# Minibinder mutations against an Rv3369-family enzyme

The target is a probable F420-dependent enzyme of the PPOX class, in the Rv3369 family. The sequence used here may cover just one domain.

Target sequence: MTFRLDASDPRHARALELLADREIGWLGTNGRDGYPHAVPVWFVWHDEAVITFSQPHAAKARNLRADRRAMLQLETSADGEEWLVLQGDAELLSEPTAVWMERVREQYLAKYTAGLDALGWSLQRLVDDFSLVIALRPHRLIGL

Starting design, a minibinder of 72 residues: MSEADREEYLAAFRLLRDIAETGEGDKDEARRLLRFATANEAEFVAAPVEEYDEYDRDDLLGYVMADVARIF

Modelled complex:
Amino acid sequence: MTFRLDASDPRHARALELLADREIGWLGTNGRDGYPHAVPVWFVWHDEAVITFSQPHAAKARNLRADRRAMLQLETSADGEEWLVLQGDAELLSEPTAVWMERVREQYLAKYTAGLDALGWSLQRLVDDFSLVIALRPHRLIGL
Amino acid sequence: MSEADREEYLAAFRLLRDIAETGEGDKDEARRLLRFATANEAEFVAAPVEEYDEYDRDDLLGYVMADVARIF
Repeated sequence: MTFRLDASDPRHARALELLADREIGWLGTNGRDGYPHAVPVWFVWHDEAVITFSQPHAAKARNLRADRRAMLQLETSADGEEWLVLQGDAELLSEPTAVWMERVREQYLAKYTAGLDALGWSLQRLVDDFSLVIALRPHRLIGL
Repeated sequence: MSEADREEYLAAFRLLRDIAETGEGDKDEARRLLRFATANEAEFVAAPVEEYDEYDRDDLLGYVMADVARIF
């Protein structure tokens, strides 16, 4: 049975809006010693997946090579009333960020141009440094 | 990362966290410090492992990027 966020369902429609608008997600992975690990990431929702870019040897990438189970928790609204978690399997994709960024460029820049400017980074610097693509494909939505 | 660059990076990180937590502070100064701290990619990503294990260094970058997103 294939999970998907269905825009005709009001709960799923709200989840899609939050995934489009929220800039920070906390990516949860299983640490090397079995201890839970969570780090904030920039991401976009694309092609039924949370797409995030990572340094190739980051701890989260190493964790996912050992255990693909993962979650993304969106940072809550300021009033604390809206929250969601996507649980699913994360895959380290063979195509690099350079290829994927061409697919998601407009979407990614809509969210993160201000952040890149604050860092003094070109998009190309991010593409070069964060060359590994992680795709989390959810099978469960929690919250909302 | 040189001692001076590390101090500038930490100052930028601390200022970013203060602004993100309080909603107050000098965003232009934070941007200036952050751009200085990240100007040399080799130093930024090659920080001595003995100061940070690989796990902690990856976490620090993620937290900086999150604070940037909260503020800017």

The site on the target combines nonpolar residues (I24, W26, V39, P40, W42, A118, L119, W121 and F130) with polar and charged ones, including H37, Q55, K60, R62, E75, R125 and D129. The starting binder meets it with helix 2, helix 3 and the adjoining loops.

All structures and effects on binding described here are computed predictions, not laboratory measurements. Each trial is compared with its parent, the best design up to that point, and mutations always refer to the binder.

## Trial 1: R31V/L34Y

R31V/L34Y is predicted to be strongly unfavorable for binding. In the parent, these helix 2 residues rest against target A118 and L119, respectively, while the mutant cannot be placed reliably on the target. Valine may be too short or tyrosine too bulky for this helical surface, but their effects cannot be separated. The parent stays.

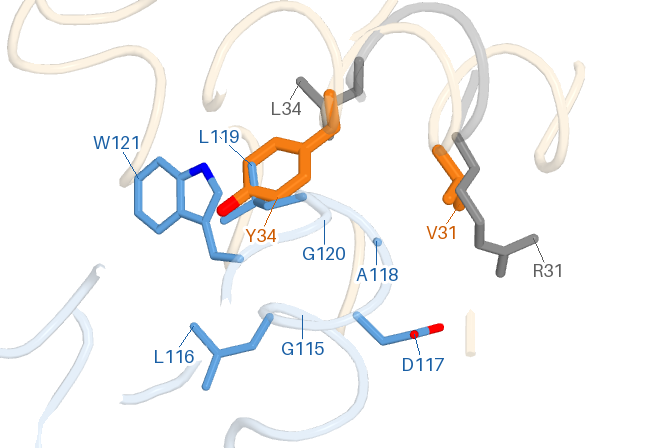
R31V/L34Y overlaid on the parent's pose near target A118 and L119, with old side chains in gray, new ones in orange and target residues in blue. Each close-up shows one of several predicted models, with close polar atoms joined by dashes; the text counts only contacts that most of the models share.

## Trial 2: D67E

The D67E mutant is classified by prediction as strongly affinity-reducing. Binder D67, in helix 3, has no consistent contact with the target, yet one extra methylene leaves the binding mode uncertain. The contacts do not explain this, and aspartate is retained.

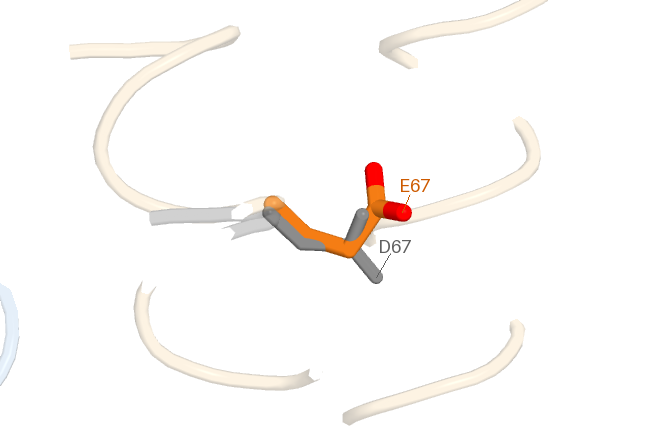
D67E, with no target residue near enough to show.

## Trial 3: A66F

If the binder acquires A66F, the complex is expected to be much less stable. Binder A66 lies on helix 3 against target I24 and P40, and no dependable complex emerges with phenylalanine there. The space probably fits a methyl group but not an aromatic ring. The mutation is dropped.

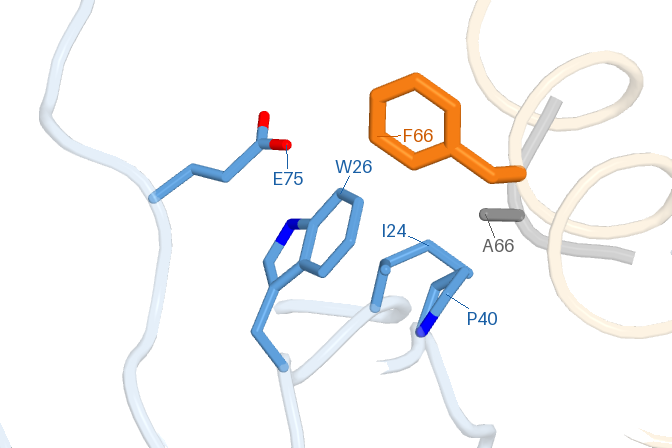
A66F beside target I24, W26, P40 and E75.

## Trial 4: E41D/D59H

E41D/D59H is computed to be unfavorable for binding. Binder E41, in helix 2, lies against target R125 and near the like-charged D129. Binder D59, in helix 3, hydrogen-bonds to target H37 and touches V39. The mutant's placement is uncertain. Losing the carboxylate that faces target H37 is a plausible cause, though the shorter acid at position 41 may contribute. Neither mutation is kept.

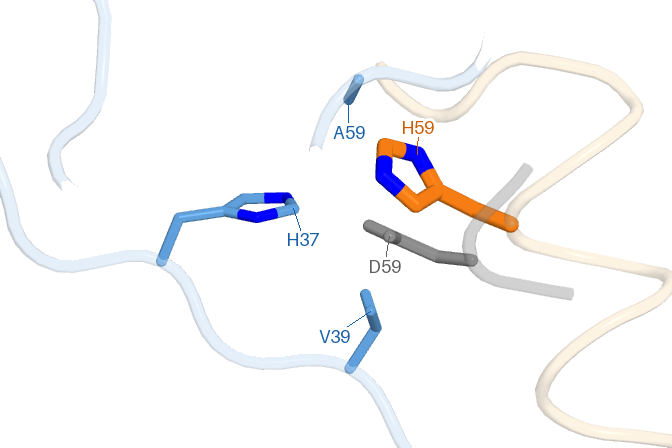
D59H with target H37, V39 and A59.

## Trial 5: V45S/L61H

Prediction classes the V45S/L61H mutant as sharply affinity-reducing. Binder V45, in helix 2, only grazes target Q55, whereas binder L61, in helix 3, sits against target F130. The mutant has no well-defined docking. A polar imidazole probably suits that phenyl ring less well than leucine does, although V45S may share the blame. The parent stands.

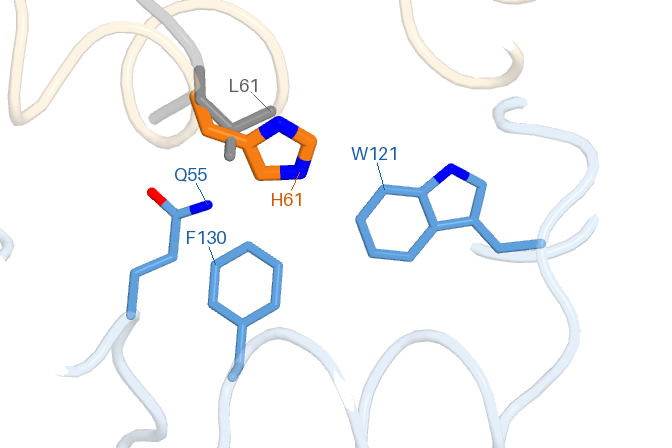
L61H with target Q55, W121 and F130.

## Trial 6: L34Y/R35Y

With L34Y/R35Y, the complex is predicted to be far less stable. In the parent, binder L34 touches target L119, and binder R35 lies over target G120 while hydrogen-bonding to the backbone of D117. The mutant gives no trustworthy arrangement, perhaps because adjacent tyrosines crowd the target backbone. L34Y also appears in trial 1, but neither trial isolates it. Both mutations are discarded.

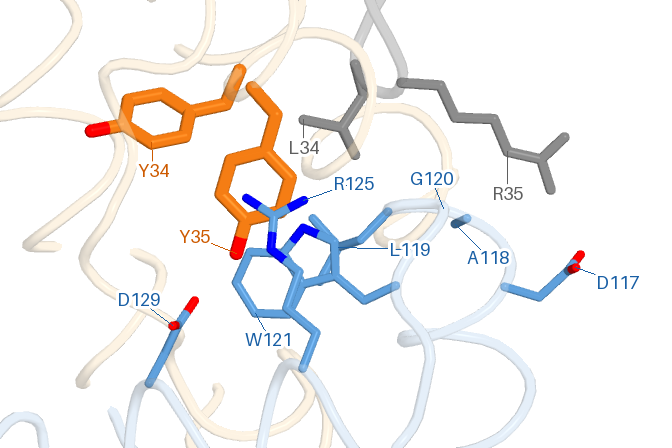
L34Y/R35Y overlaid on the parent's pose near target D117, A118, L119 and G120.

## Trial 7: D59E

D59E is modelled as unfavorable for binding. The charge is unchanged, but the binder can no longer be positioned with confidence. This suggests that the contacts with target H37 and V39 depend on the shorter reach of aspartate, which stays.

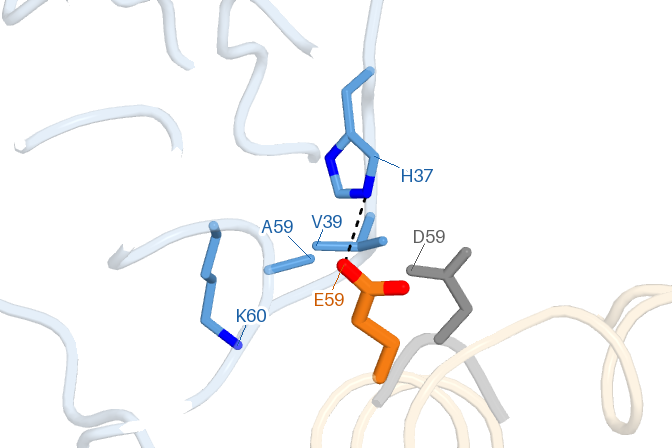
D59E near target H37, V39, A59 and K60.

## Trial 8: Y63Q

The predicted classification for Y63Q is roughly affinity-neutral. The helix 3 tyrosine rests on target W26 and P40, while glutamine only brushes P40. Binder D58, D59 and R70 also lose their packing against target A58, V39 and I24, respectively. New loop contacts may compensate: binder E54 meets target A59, and binder Y55 touches target R32 and hydrogen-bonds to target N63. With no clear gain, the parent is retained.

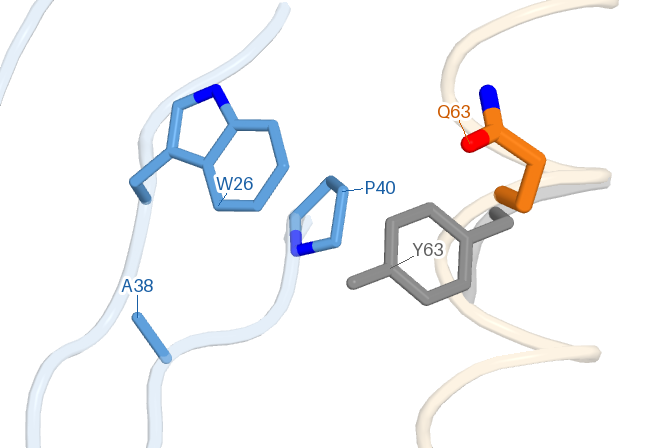
Y63Q beside target W26, A38 and P40.

## Trial 9: V68L

Should the binder acquire V68L, the complex is expected to be much less stable. Binder V68, in helix 3, fits against G115 and L119 of a target helix, and with leucine no reliable fit is found. Glycine allows helices to approach closely, so even one more carbon may push them apart. Valine stays.

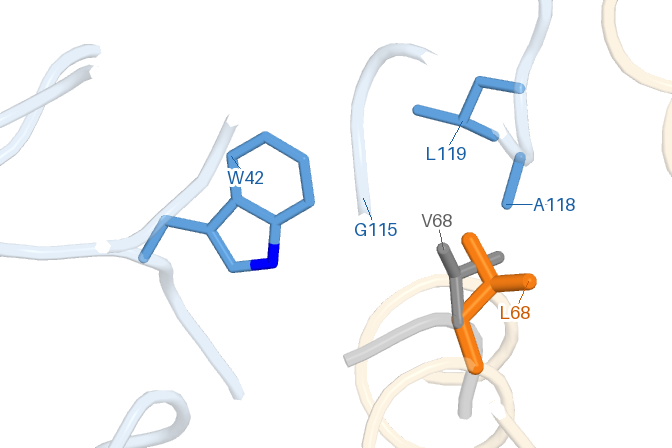
V68L among target W42, G115, A118 and L119.

## Trial 10: T38V/E41A

T38V/E41A is predicted to be unfavorable for binding. Binder T38, in helix 2, hydrogen-bonds to the backbone of target L119 and, through its own backbone, to target R125. Valine, which lacks the hydroxyl, leans on target W121 instead, and alanine at position 41 no longer reaches target R125.

Elsewhere, binder Y63 gains a hydrogen bond to the backbone of target A38, but binder D59 loses its bond to target H37. The polar losses probably outweigh the gains, and the pair is not kept.

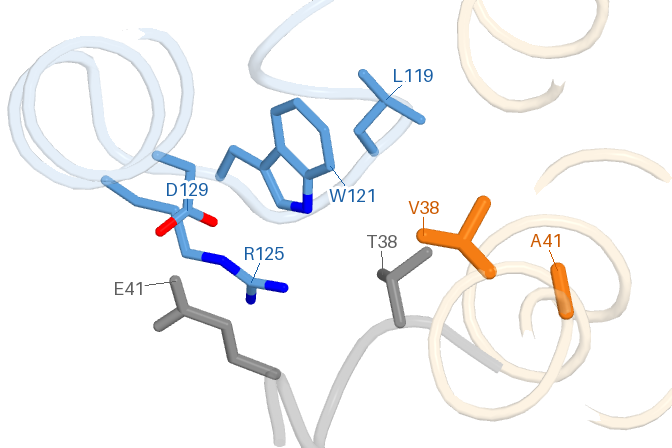
T38V/E41A with target L119, W121, R125 and D129.

## Trial 11: E54L

The E54L mutant is classified by prediction as strongly affinity-enhancing. This loop position gives up a salt bridge with target R62, and leucine makes no lasting contact in its place.

Other contacts shift. Binder R57 gains a salt bridge with target D129, though it also approaches the like-charged R125, and binder L34 moves from target L119 to A118. Binder R35 leaves target G120, and the backbone of binder T38 loses its bond to target R125. The benefit may come from a change in how the binder sits, since the leucine's own contacts do not account for it. The mutant becomes the parent.

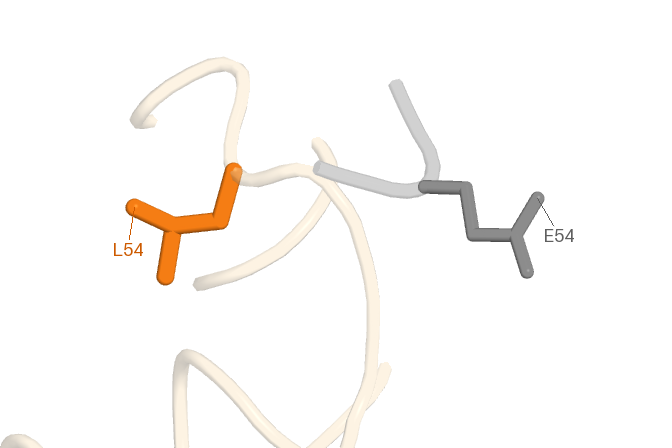
E54L, with the old binder overlaid on the new pose and no target residue near enough to show.

## Trial 12: R35N/T38K

Once the binder carries R35N/T38K, the modelled complex is far less stable. In the parent, binder R35 hydrogen-bonds to the backbone of target D117 and A118, and binder T38 to that of target L119. The mutant's position is unresolved. Asparagine may be too short to replace arginine's bonds, though an effect of the lysine cannot be excluded. The parent is unchanged.

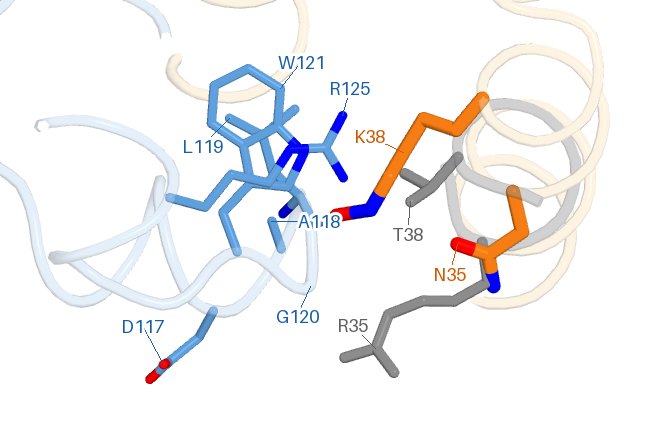
R35N/T38K near target D117, A118, L119 and G120.

## Trial 13: D59I

D59I is computed to be highly unfavorable for binding. Isoleucine might suit target V39, but its side chain cannot hydrogen-bond to target H37, and no convincing complex results. Together with the histidine and glutamate variants, this points to a need for a short carboxylate. Aspartate is kept.

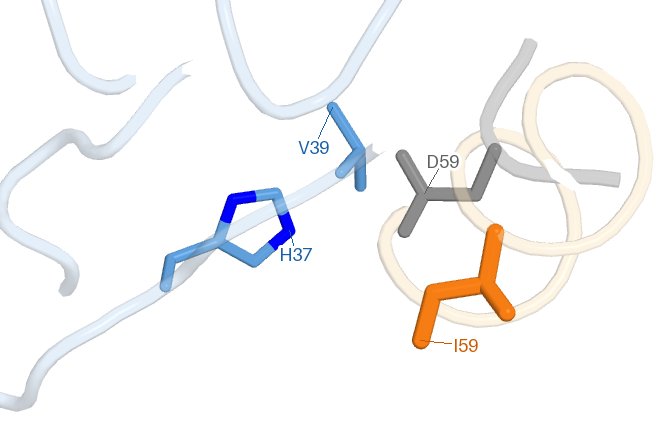
D59I beside target H37 and V39.

## Trial 14: P48V

Prediction classes the P48V mutant as affinity-enhancing. Neither residue at this helix 2 position consistently touches the target. Binder R35 and T38 even lose their hydrogen bonds to the backbone of target A118 and L119, respectively, so the contacts do not explain the gain. Replacing proline restores a backbone NH, which may help the helix. P48V is carried forward with E54L.

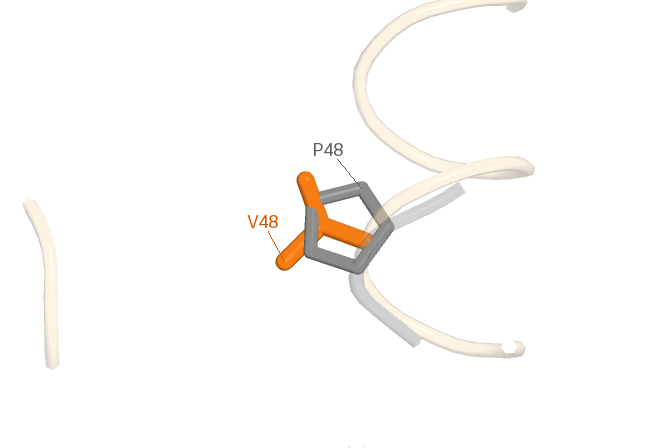
P48V, with no target residue close enough to draw.

## Trial 15: T38R/Y55D

If the binder takes on T38R/Y55D, the complex is predicted to be much less stable. Binder T38 now only skims target L119, W121 and R125, while the binder's loop residue Y55 lies against target H37 and A59. The mutant cannot be docked reliably. Aspartate removes the aromatic surface and adds charge to an already acidic stretch, either of which could be costly. The pair is dropped.

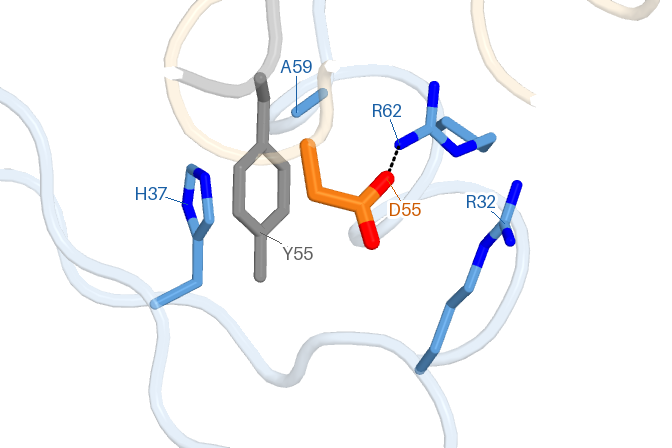
Y55D with target R32, H37, A59 and R62.

## Trial 16: T38R/L60A

T38R/L60A is predicted to be favorable for binding. Where threonine makes only glancing contact, binder R38 lies against target G120 and hydrogen-bonds to its backbone. A long hydrogen-bond donor plausibly suits this glycine-containing loop. Binder position 60, in helix 3, has no regular target partner before or after, but neither mutation is tested alone, so the credit belongs to the pair.

Both enter the parent. The tolerance of arginine here suggests that Y55D is the main liability in trial 15.

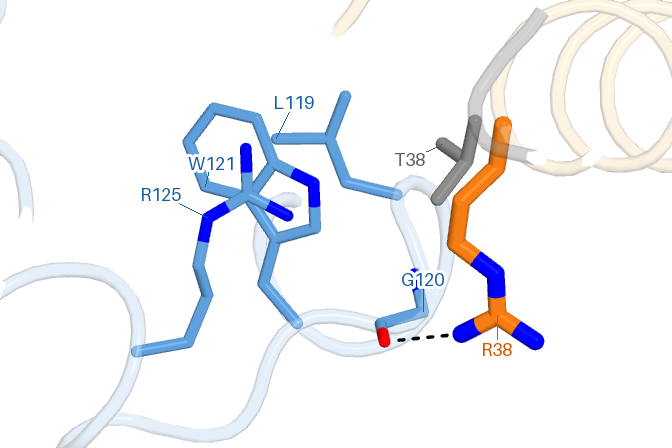
T38R beside target L119, G120, W121 and R125.

## Trial 17: L34F

The predicted classification for L34F is affinity-reducing. Leucine contacts target A118, whereas phenylalanine contacts target L119. Binder R38 gains packing against target L119 and a hydrogen bond to the backbone of A118, and binder E41 gains one to target W121. These additions do not explain the decline. As with the tyrosine variants, a ring may fit awkwardly here. Leucine stays.

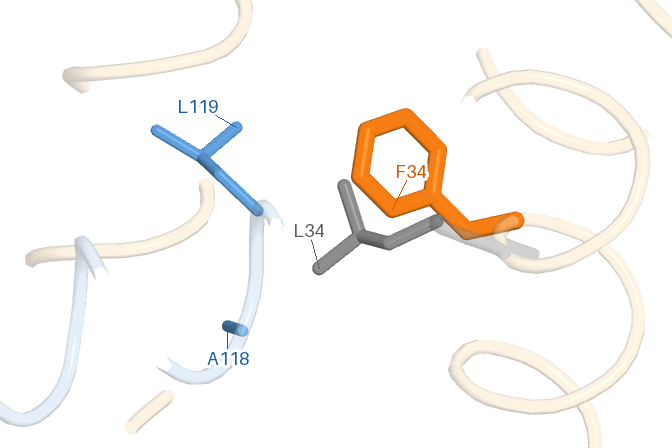
L34F with target A118 and L119.

## Trial 18: D59E/M65K

With D59E/M65K, the complex is expected to be far less stable. Binder M65, in helix 3, nestles among target W42, W121 and F130, and its backbone hydrogen-bonds to W42. The mutant has no settled placement. D59E alters the partner of target H37 and V39 and is already a setback in trial 7, while lysine probably adds the cost of burying a charge. Neither is kept.

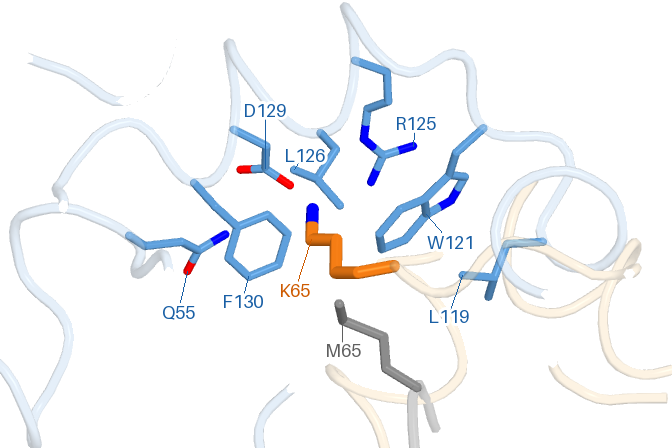
M65K overlaid on the parent's pose near target L119, W121, L126 and F130.

## Final design

The best design comes from trial 16 and carries T38R/P48V/E54L/L60A. It is predicted to bind far better than the starting design, and its interface is modelled with confidence.

Final sequence: MSEADREEYLAAFRLLRDIAETGEGDKDEARRLLRFARANEAEFVAAVVEEYDLYDRDDALGYVMADVARIF

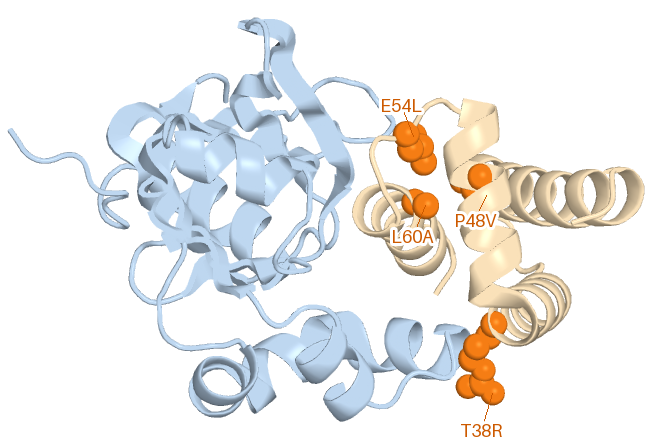
The whole final complex, with the target in pale blue, the binder in pale orange and the T38R/P48V/E54L/L60A side chains as orange spheres.

## What this target wants from a binder

The predictions favor an interface built on a closely fitted helix 3. Binder L61 and M65 supply nonpolar side chains to the aromatic patch formed by target W42, W121 and F130. Small residues suit the neighboring positions: alanine at 66 against target I24 and P40, and valine at 68 against target G115 and L119. Binder position 59 favors aspartate for its bond to target H37. Tyrosine appears useful at binder position 55, whereas position 63 also accepts glutamine.

Around this core, the final model pairs binder E41, R57, D58 and R70 with target R125, D129, K60 and E75, respectively, in salt bridges. Helix 2 fares best with leucine at 34, arginine at 35 and, alongside L60A, arginine at 38. Valine at 48 and leucine at 54 are favored without steady target contacts of their own.

The predictions argue against larger side chains at binder positions 66 and 68, aromatic rings at 34, and glutamate at 59 or 67. Polar or charged replacements at 61 and 65 also look best avoided, though that evidence comes only from paired mutations.